Refining a nanobody against SsgA

The target is the sporulation and cell division protein SsgA from Cellulomonas: MSETGATPVLTSADCVLVRTSATVATTVHREGAHLVVHFLQPGGVTRWMWPCEVVAAALRHPGTVSGDDAVHVVADPDTADLVVTLDGAEGSVLLAVPGDAVRTALSR

The binder is a nanobody (VHH), which starts as: QVQLQESGGGLVQAGGSLRLSCAASGNTFGIRFMGWYRQAPGKEREFVAGIYLGLTDYADSVKGRFTISRDNAKNTVYLQMNSLKPEDTAVYYCAAYDSDIKAFYWGQGTQVTVSS

Backbone model:
């Protein structure tokens, strides 16, 4: 049985990217067991996939780091935002992601 | 309304170590992120290391040599720089992000010079 393709519902957010000391336009949507995250930067779009279980665990336990070798997430207990570190080919990325955008993507 | 003061810079021989400090003062309630950036002559400022809610990030060029840490009681961030190379020569700037006003604060910088 093949899956019928549907246009994903993208949730938009502005994330803080510490490497550039600036905000970056971001979209988040769910594909199966992963959140697909796109960072919209002047040089192009950077795509990441975050395991939904990693993100959900962080949201259930604010202040506790959740993650694997590539993605570490902690929910800020005061602001409900997610702080994320990503290890990629071009180095690590530390950012803050609005929690409402992540929760919306997880529920779809 | 936040002031950042760096200290610990100086001249050191290649292979040596330095420890930078950056103290935040003023209205620091919204400060979540603190980090270090550096700028060498004729180059753009680049990220070195940052710490946010206990999570840390490093530029690839410094991984394994530099360690960032934070003392929340003193509102102070530290950068331990080991195995220094001439390429690490730069003015090092402390930065802090205030999530309440959604803005970055910058220190005045401290010179690090690594001689061969």
């Amino acid at each position: 049985m093949s899956e019928t393709g549907a246009t994903p519902v993208l949730t938009s957010a502005d994330c803080v990217l510490v490497r550039t000391s600036a905000t970056v336009a971001t979209t988040v949507h769910r594909e199966g067991a992963h959140l697909v995250v796109h960072f919209l930067q002047p040089g192009g779009v950077t795509r990441w996939m975050w395991p939904c279980e990693v993100v959900a665990a962080a949201l259930r336990h604010p202040g506790t780091v959740s993650g694997d070798d590539a993605v570490h997430v902690v929910a800020d207990p005061d602001t409900a935002d997610l702080v994320v570190t990503l290890d990629g080919a071009e180095g690590s990325v530390l950012l803050a992601v609005p929690g409402d955008a992540v929760r919306t993507a997880l529920s779809r | 309304q936040v002031q950042l003061q760096e200290s610990g810079g100086g001249l050191v021989q290649a292979g040596g170590s330095l420890r930078l400090s950056c103290a935040a003062s003023g209205n620091t309630f919204g400060i979540r992120f603190m980090g270090w950036y550096r700028q060498a002559p004729g180059k753009e400022r680049e990220f070195v290391a940052g710490i946010y809610l206990g999570l840390t990030d490093y530029a690839d060029s410094v991984k394994g040599r530099f360690t960032i840490s934070r003392d929340n009681a003193k509102n102070t961030v530290y950068l331990q720089m080991n195995s220094l190379k001439p390429e690490d020569t730069a003015v090092y700037y402390c930065a802090a992000y205030d999530s309440d006003i959604k803005a970055f604060y910058w220190g005045q910088g401290t010179q690090v010079t690594v001689s061969s």

The site is largely a set of strands bearing the target's V16, V74, V83, L94 and A96, with helical V18 and R19 on one side and acidic D76 and D78 on another. The binder meets it with all three CDR loops and part of its framework. Numbering runs sequentially along each chain, not by an antibody scheme. All structures and binding effects here are computed, and only experiments could confirm them. Each mutant is built from, and compared with, the best design so far, called the current lead.

What does the swap R32->K do in the binder's CDR1?

Result: It comes out ahead in the prediction and becomes the current lead. Arginine forms salt bridges with the target's D76 and D78. Lysine keeps the bridge to D78 and lies against D76, so a positive charge still faces this acidic patch. The contacts do not show why lysine is preferred.

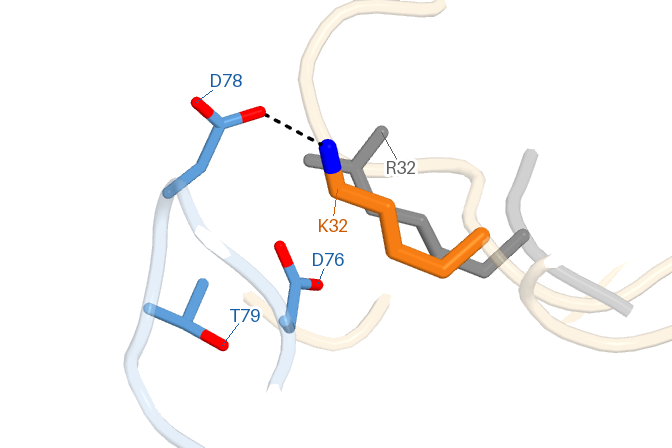
R32->K beside the target's D76, D78 and T79, with the old side chain in gray, the new one in orange and target residues in blue. Throughout, dashed lines are the polar contacts of just the one model drawn; some don't hold up in repeat predictions, and the text doesn't count them.

How does F104->S fare in CDR3?

Result: The mutant is far less likely to bind, by the model. Phenylalanine rests against the target's V16 and S21, whereas with serine no reliable complex is predicted. Serine is probably too small to cover that surface.

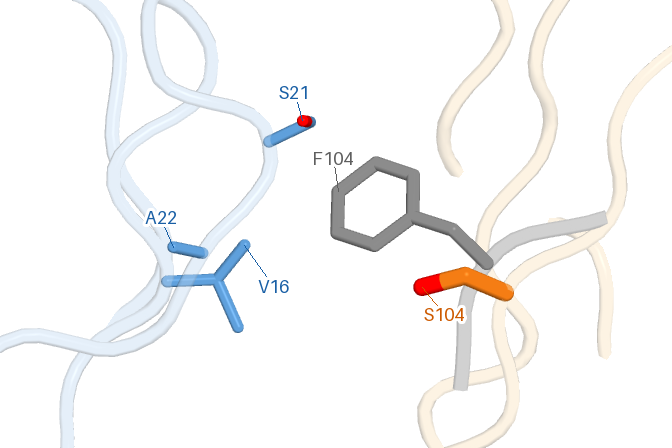
F104->S, laid onto the earlier design's pose, near the target's V16, S21 and A22.

What happens with L55->S in CDR2?

Result: It underperforms badly in silico. Leucine nestles among the target's V65, V74, V83 and T85, a mostly nonpolar cluster. The serine mutant has no dependable placement, plausibly because a short, polar side chain leaves this space unfilled.

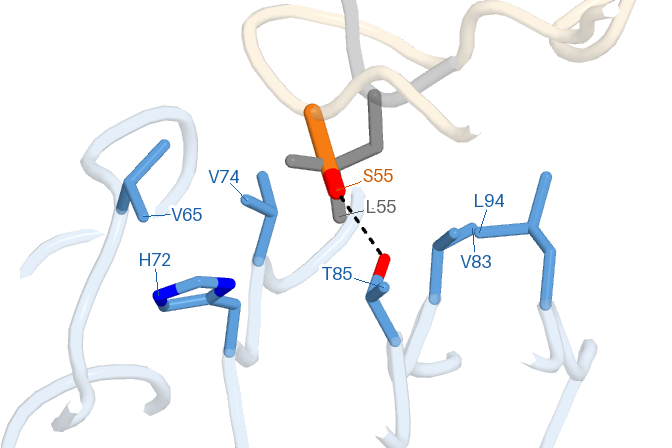
L55->S with the target's V65, V74, V83 and T85.

And Y52->R, in the same loop?

Result: This swap is expected to hurt greatly. The tyrosine ring covers the target's V83 and A96, and with arginine the model cannot settle on a binding mode. Putting a charge on nonpolar surface is a likely cost, even with acidic residues nearby.

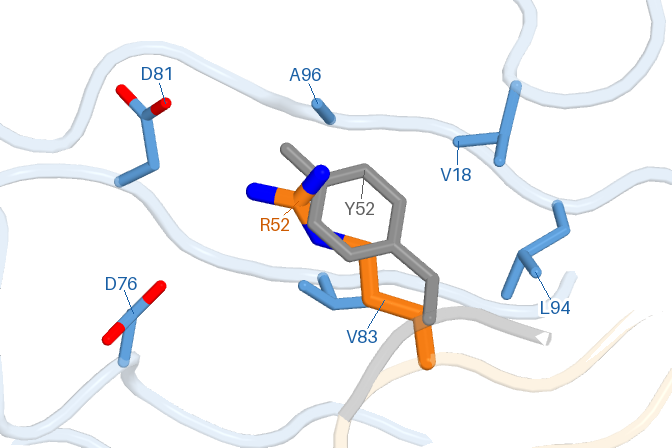
Y52->R among the target's D76, D81, V83 and A96.

What does L55->I do?

Result: It comes out behind in the prediction. Of leucine's four partners on the target, isoleucine keeps only V74, and the binder's D57 loses its hydrogen bond to the backbone of target L94. Isoleucine is just as large and nonpolar but branches closer to the backbone, which suggests that shape matters here.

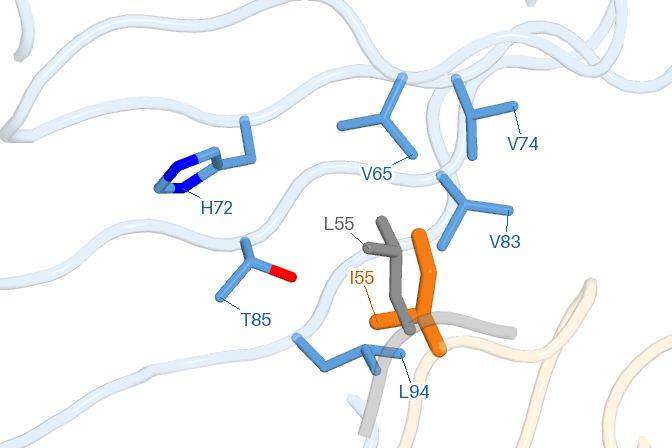
L55->I with the target's V65, V74, V83 and T85.

How does L55->R compare?

Result: By the model, binding becomes much less likely. Leucine's fit among the target's valines gives way to an uncertain pose. Arginine has length to spare, but its bulky, charged tip probably suits this cluster poorly.

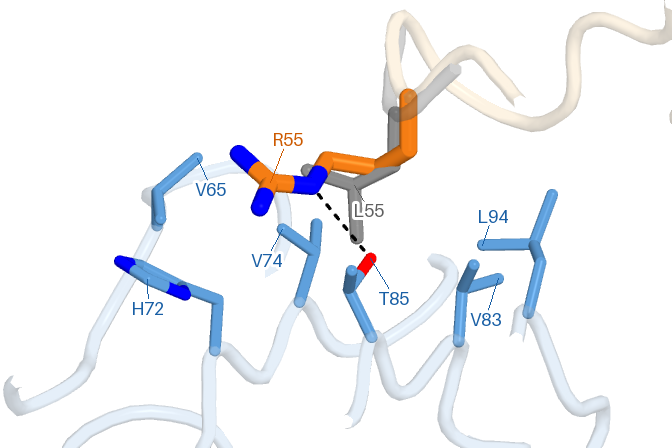
L55->R near the target's V65, V74, V83 and T85.

What is the effect of F33->W in CDR1?

Result: The mutant falls far behind in the prediction. Phenylalanine touches the target's V18 in the current lead, while tryptophan yields no trustworthy complex. Both are aromatic, so the larger ring system may be hard to accommodate.

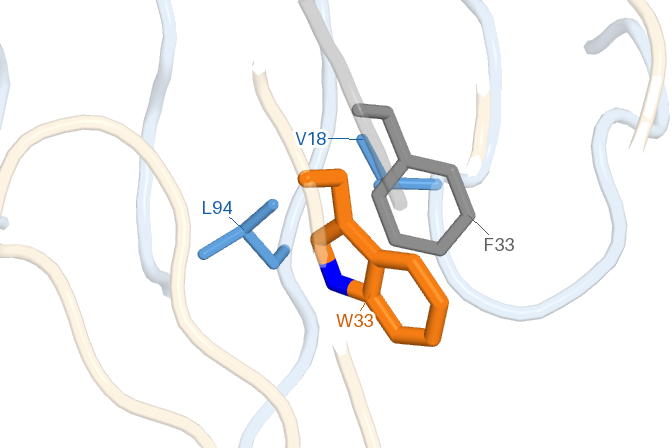
F33->W beside the target's V18 and L94.

Where does L55->T leave the design?

Result: It underperforms by a wide margin in silico. No convincing pose replaces leucine's contacts with the target's V65, V74, V83 and T85. Threonine branches early, like isoleucine, and is short and polar, like serine, so it may combine their drawbacks.

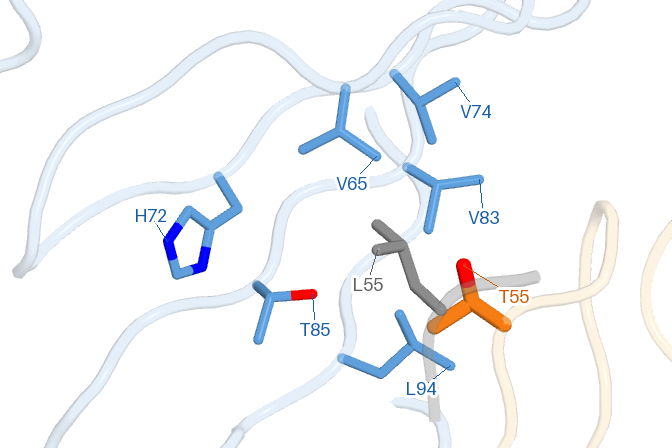
L55->T with the target's V65, V74, V83 and T85.

What follows from D57->K in CDR2?

Result: The swap is expected to hurt severely. Aspartate forms a salt bridge with the target's R19, hydrogen bonds to S92 and the backbone of L94, and touches L94. With lysine, the model cannot place the binder reliably. Reversing the charge would set like charges together and remove the oxygens that accept those hydrogen bonds.

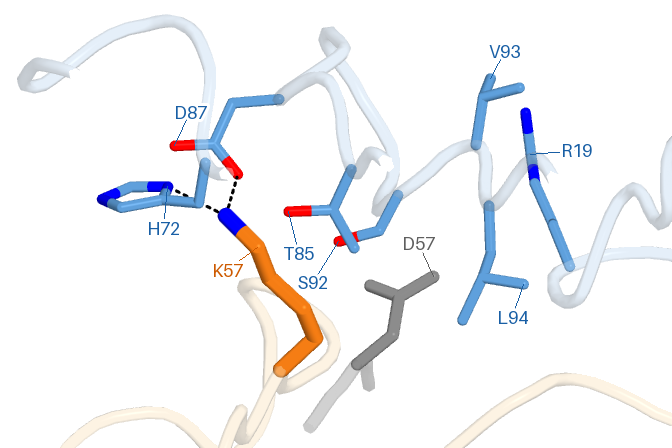
D57->K near the target's R19, S92 and L94.

What about its neighbor, T56->I?

Result: This mutant comes out far ahead in the prediction and is the new current lead, alongside the retained K32. Both threonine and isoleucine only graze the target's T85, so direct contact does not explain the gain. Elsewhere, binder Y52 reaches target V18, binder L55 reaches target V73, and framework R45 hydrogen bonds to target S21, while binder D57 loses its bond to the backbone of target L94. Isoleucine may act indirectly, by changing how CDR2 sits.

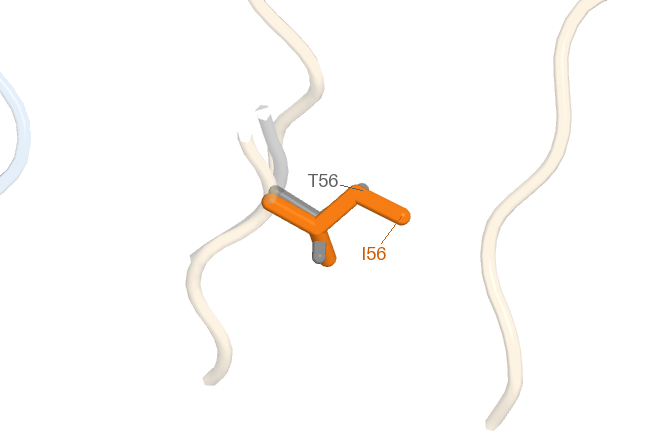
T56->I, with no target residue close enough to be drawn.

What does I56->P make of that position?

Result: It is far less likely to bind, by the model. Proline skims the target's T85, as isoleucine does, and also L94. Binder L53 gains target V83, but L55 loses target V84 and R45 loses its hydrogen bond to target S21. These shifts seem small for such a drop, and proline's constraint on the loop backbone may be responsible.

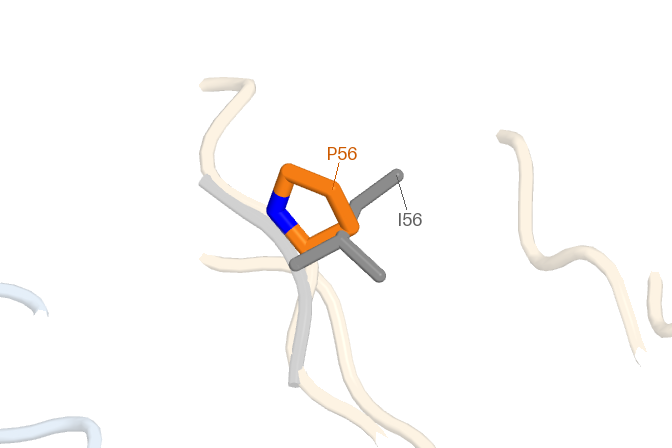
I56->P, with no target residue near enough to appear.

How does F104->H perform?

Result: It runs about level in the prediction, so the current lead stands. Histidine gives up the target's V16 but stays against S21, hydrogen bonding to it and to the backbone of V18. The binder's Y37 shifts from target V18 and S21 to R19, R45 loses its bond to target S21, and F33 gains target L94. The new contacts appear to offset the lost ones.

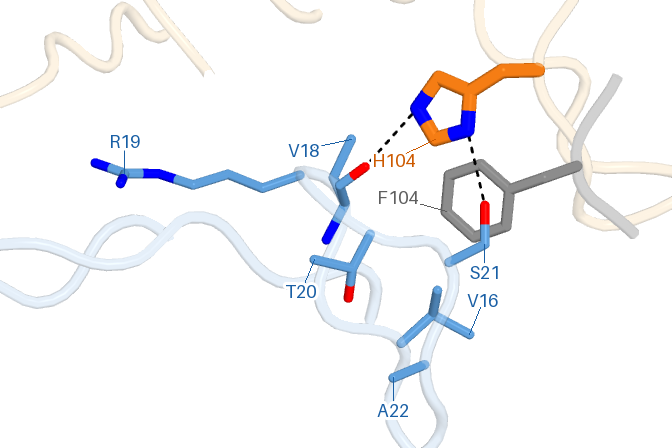
F104->H with the target's V16, V18, R19 and S21.

What do F29->Y/F104->W do together?

Result: The pair outperforms in silico, and both swaps enter the current lead. In CDR1, tyrosine keeps phenylalanine's contact with the target's D78 and adds a hydrogen bond to it, a natural role for a hydroxyl. In CDR3, tryptophan stays on the target's S21 but loses V16. Binder S99 gains a hydrogen bond to target D76, while binder D100 comes close to the like-charged target D78. Neither swap is tested alone, so neither can take the credit.

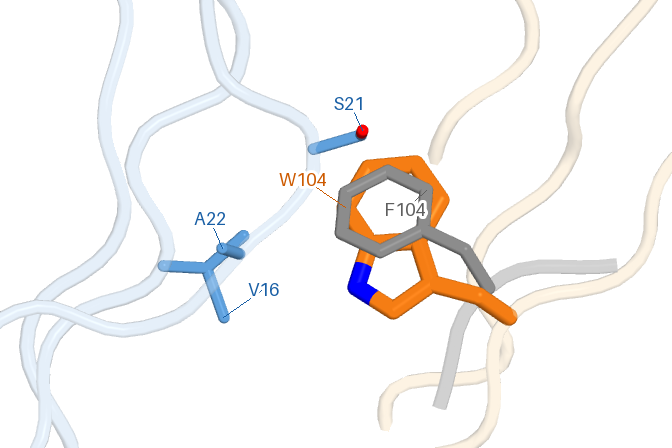
F104->W near the target's V16, S21 and A22.

How does the combination K32->Y/L53->I fare?

Result: It lands far behind in the prediction. Tyrosine touches the target's D76, P77 and D78 and hydrogen bonds to D78, but lysine's salt bridges, by now to both aspartates, are gone. In CDR2, isoleucine keeps target V74 and trades D76 and P77 for G63. Binder Y52 also moves from target L94 and A96 toward V74 and D76. Lost charge pairing and a reseated CDR2 could both contribute, and the two swaps cannot be separated.

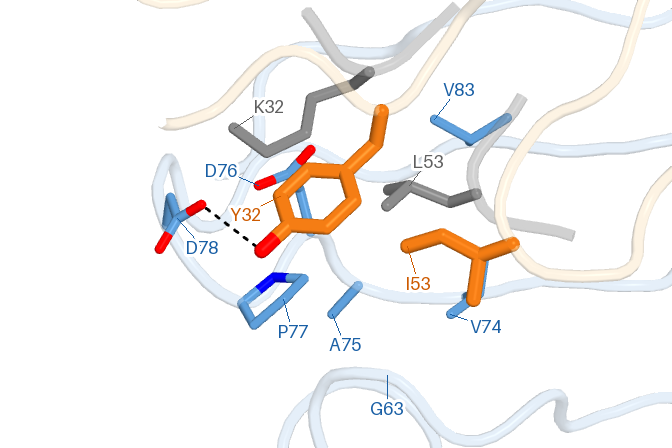
K32->Y/L53->I with the target's G63, V74, D76, P77 and D78.

What happens when CDR2 takes G50->K?

Result: The swap is expected to hurt a great deal. Glycine just brushes the target's L94, and the lysine mutant has no well-defined pose. There is probably little room for a long, charged side chain against this nonpolar surface.

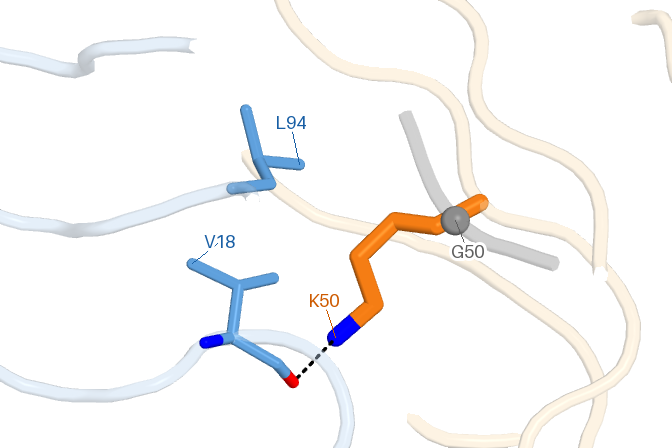
G50->K beside the target's V18 and L94.

What comes of Y29->L/S99->L?

Result: The mutant underperforms heavily in silico. Binder position 29 loses its hydrogen bond to the target's D78 and makes no lasting contact. At 99 in CDR3, leucine touches target D76 but cannot hydrogen bond to it as serine does. Binder Y52 again leaves target L94 and A96. Nonpolar side chains seem a poor match for the acidic patch, though either swap could be the main cause.

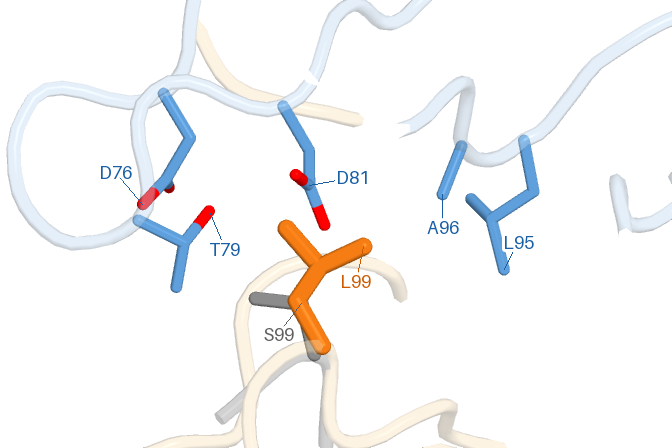
S99->L near the target's D76, T79 and D81.

What is the effect of Y97->R in CDR3?

Result: The predicted binding is about unchanged, and the swap is not carried forward. Arginine lies against the target's V16 just as tyrosine does, presumably using its hydrocarbon stem. Binder S99 loses its hydrogen bond to target D76, while binder D100 moves away from target D78. That loss and the eased repulsion may cancel.

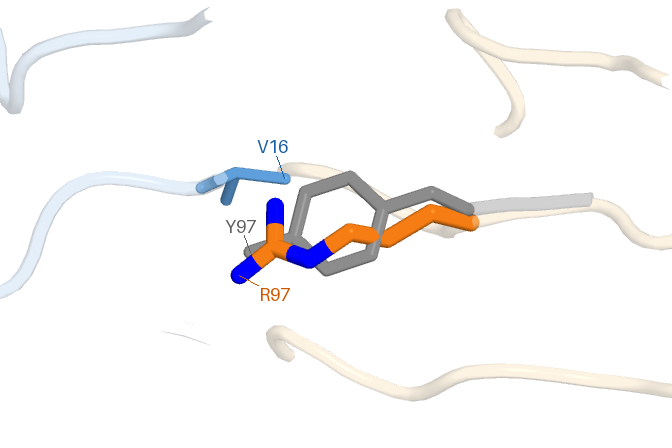
Y97->R beside the target's V16.

How does L55->Q turn out?

Result: It is less likely to bind, by the model. Leucine now touches the target's V65, H72, V73, V74, V83, V84 and T85. Glutamine keeps V74 and hydrogen bonds to the backbone of V83, while binder L53 gains target V83. That bond may explain why the penalty is milder than for the other polar residues tried here on an earlier lead, but it does not seem to replace leucine's broad fit.

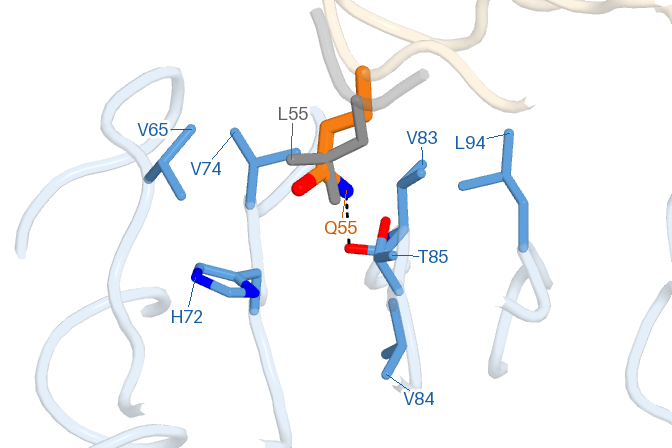
L55->Q among the target's V65, H72, V74, V83, V84 and T85.

What does F33->W do on the present background?

Result: It comes out far behind in the prediction, as before. This time there is a pose, with tryptophan keeping the target's V18 and adding L94. However, binder Y52 moves from target L94 and A96 to D76, and binder L55 loses target V84. The larger ring appears to gain its contact by displacing CDR2.

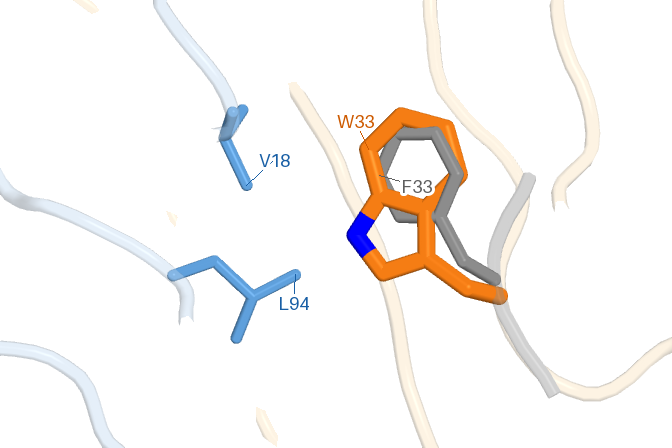
F33->W with the target's V18 and L94.

The best design overall carries F29->Y/R32->K/T56->I/F104->W. It comes out far ahead of the start in the prediction, and its interface is modelled with confidence. Its sequence is: QVQLQESGGGLVQAGGSLRLSCAASGNTYGIKFMGWYRQAPGKEREFVAGIYLGLIDYADSVKGRFTISRDNAKNTVYLQMNSLKPEDTAVYYCAAYDSDIKAWYWGQGTQVTVSS

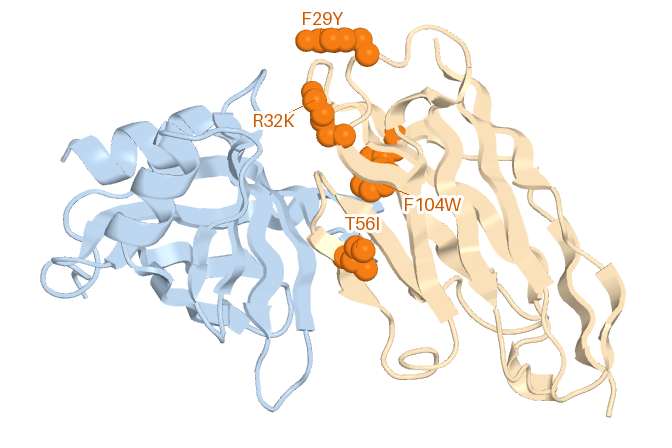
The whole final complex, with the target in pale blue, the binder in pale orange and the side chains that differ from the start as orange spheres.

For this target, the predictions favor a closely fitted nonpolar core with polar partners around it. Binder L55 fills the cluster around the target's V65, V74 and V83, and every replacement tried falls behind. Binder Y52 covers target V83, L94 and A96, and F33 meets target V18, where phenylalanine is preferred to tryptophan. Isoleucine is favored at binder position 56, although it has little direct contact.

At the target's D76 and D78, the predictions favor a positive charge at binder position 32, with lysine ahead of arginine. Hydroxyls at 29 and 99 fit as well, though their separate worth is untested. Binder D57, which hydrogen bonds to target S92, is best left acidic. Position 104 accepts a range of rings against target S21, and 97 takes tyrosine or arginine against target V16.

The swaps to avoid, by the model, are a positive charge at binder positions 50, 52, 55 or 57, a small polar residue at 55 or 104, proline at 56 and extra bulk at 33.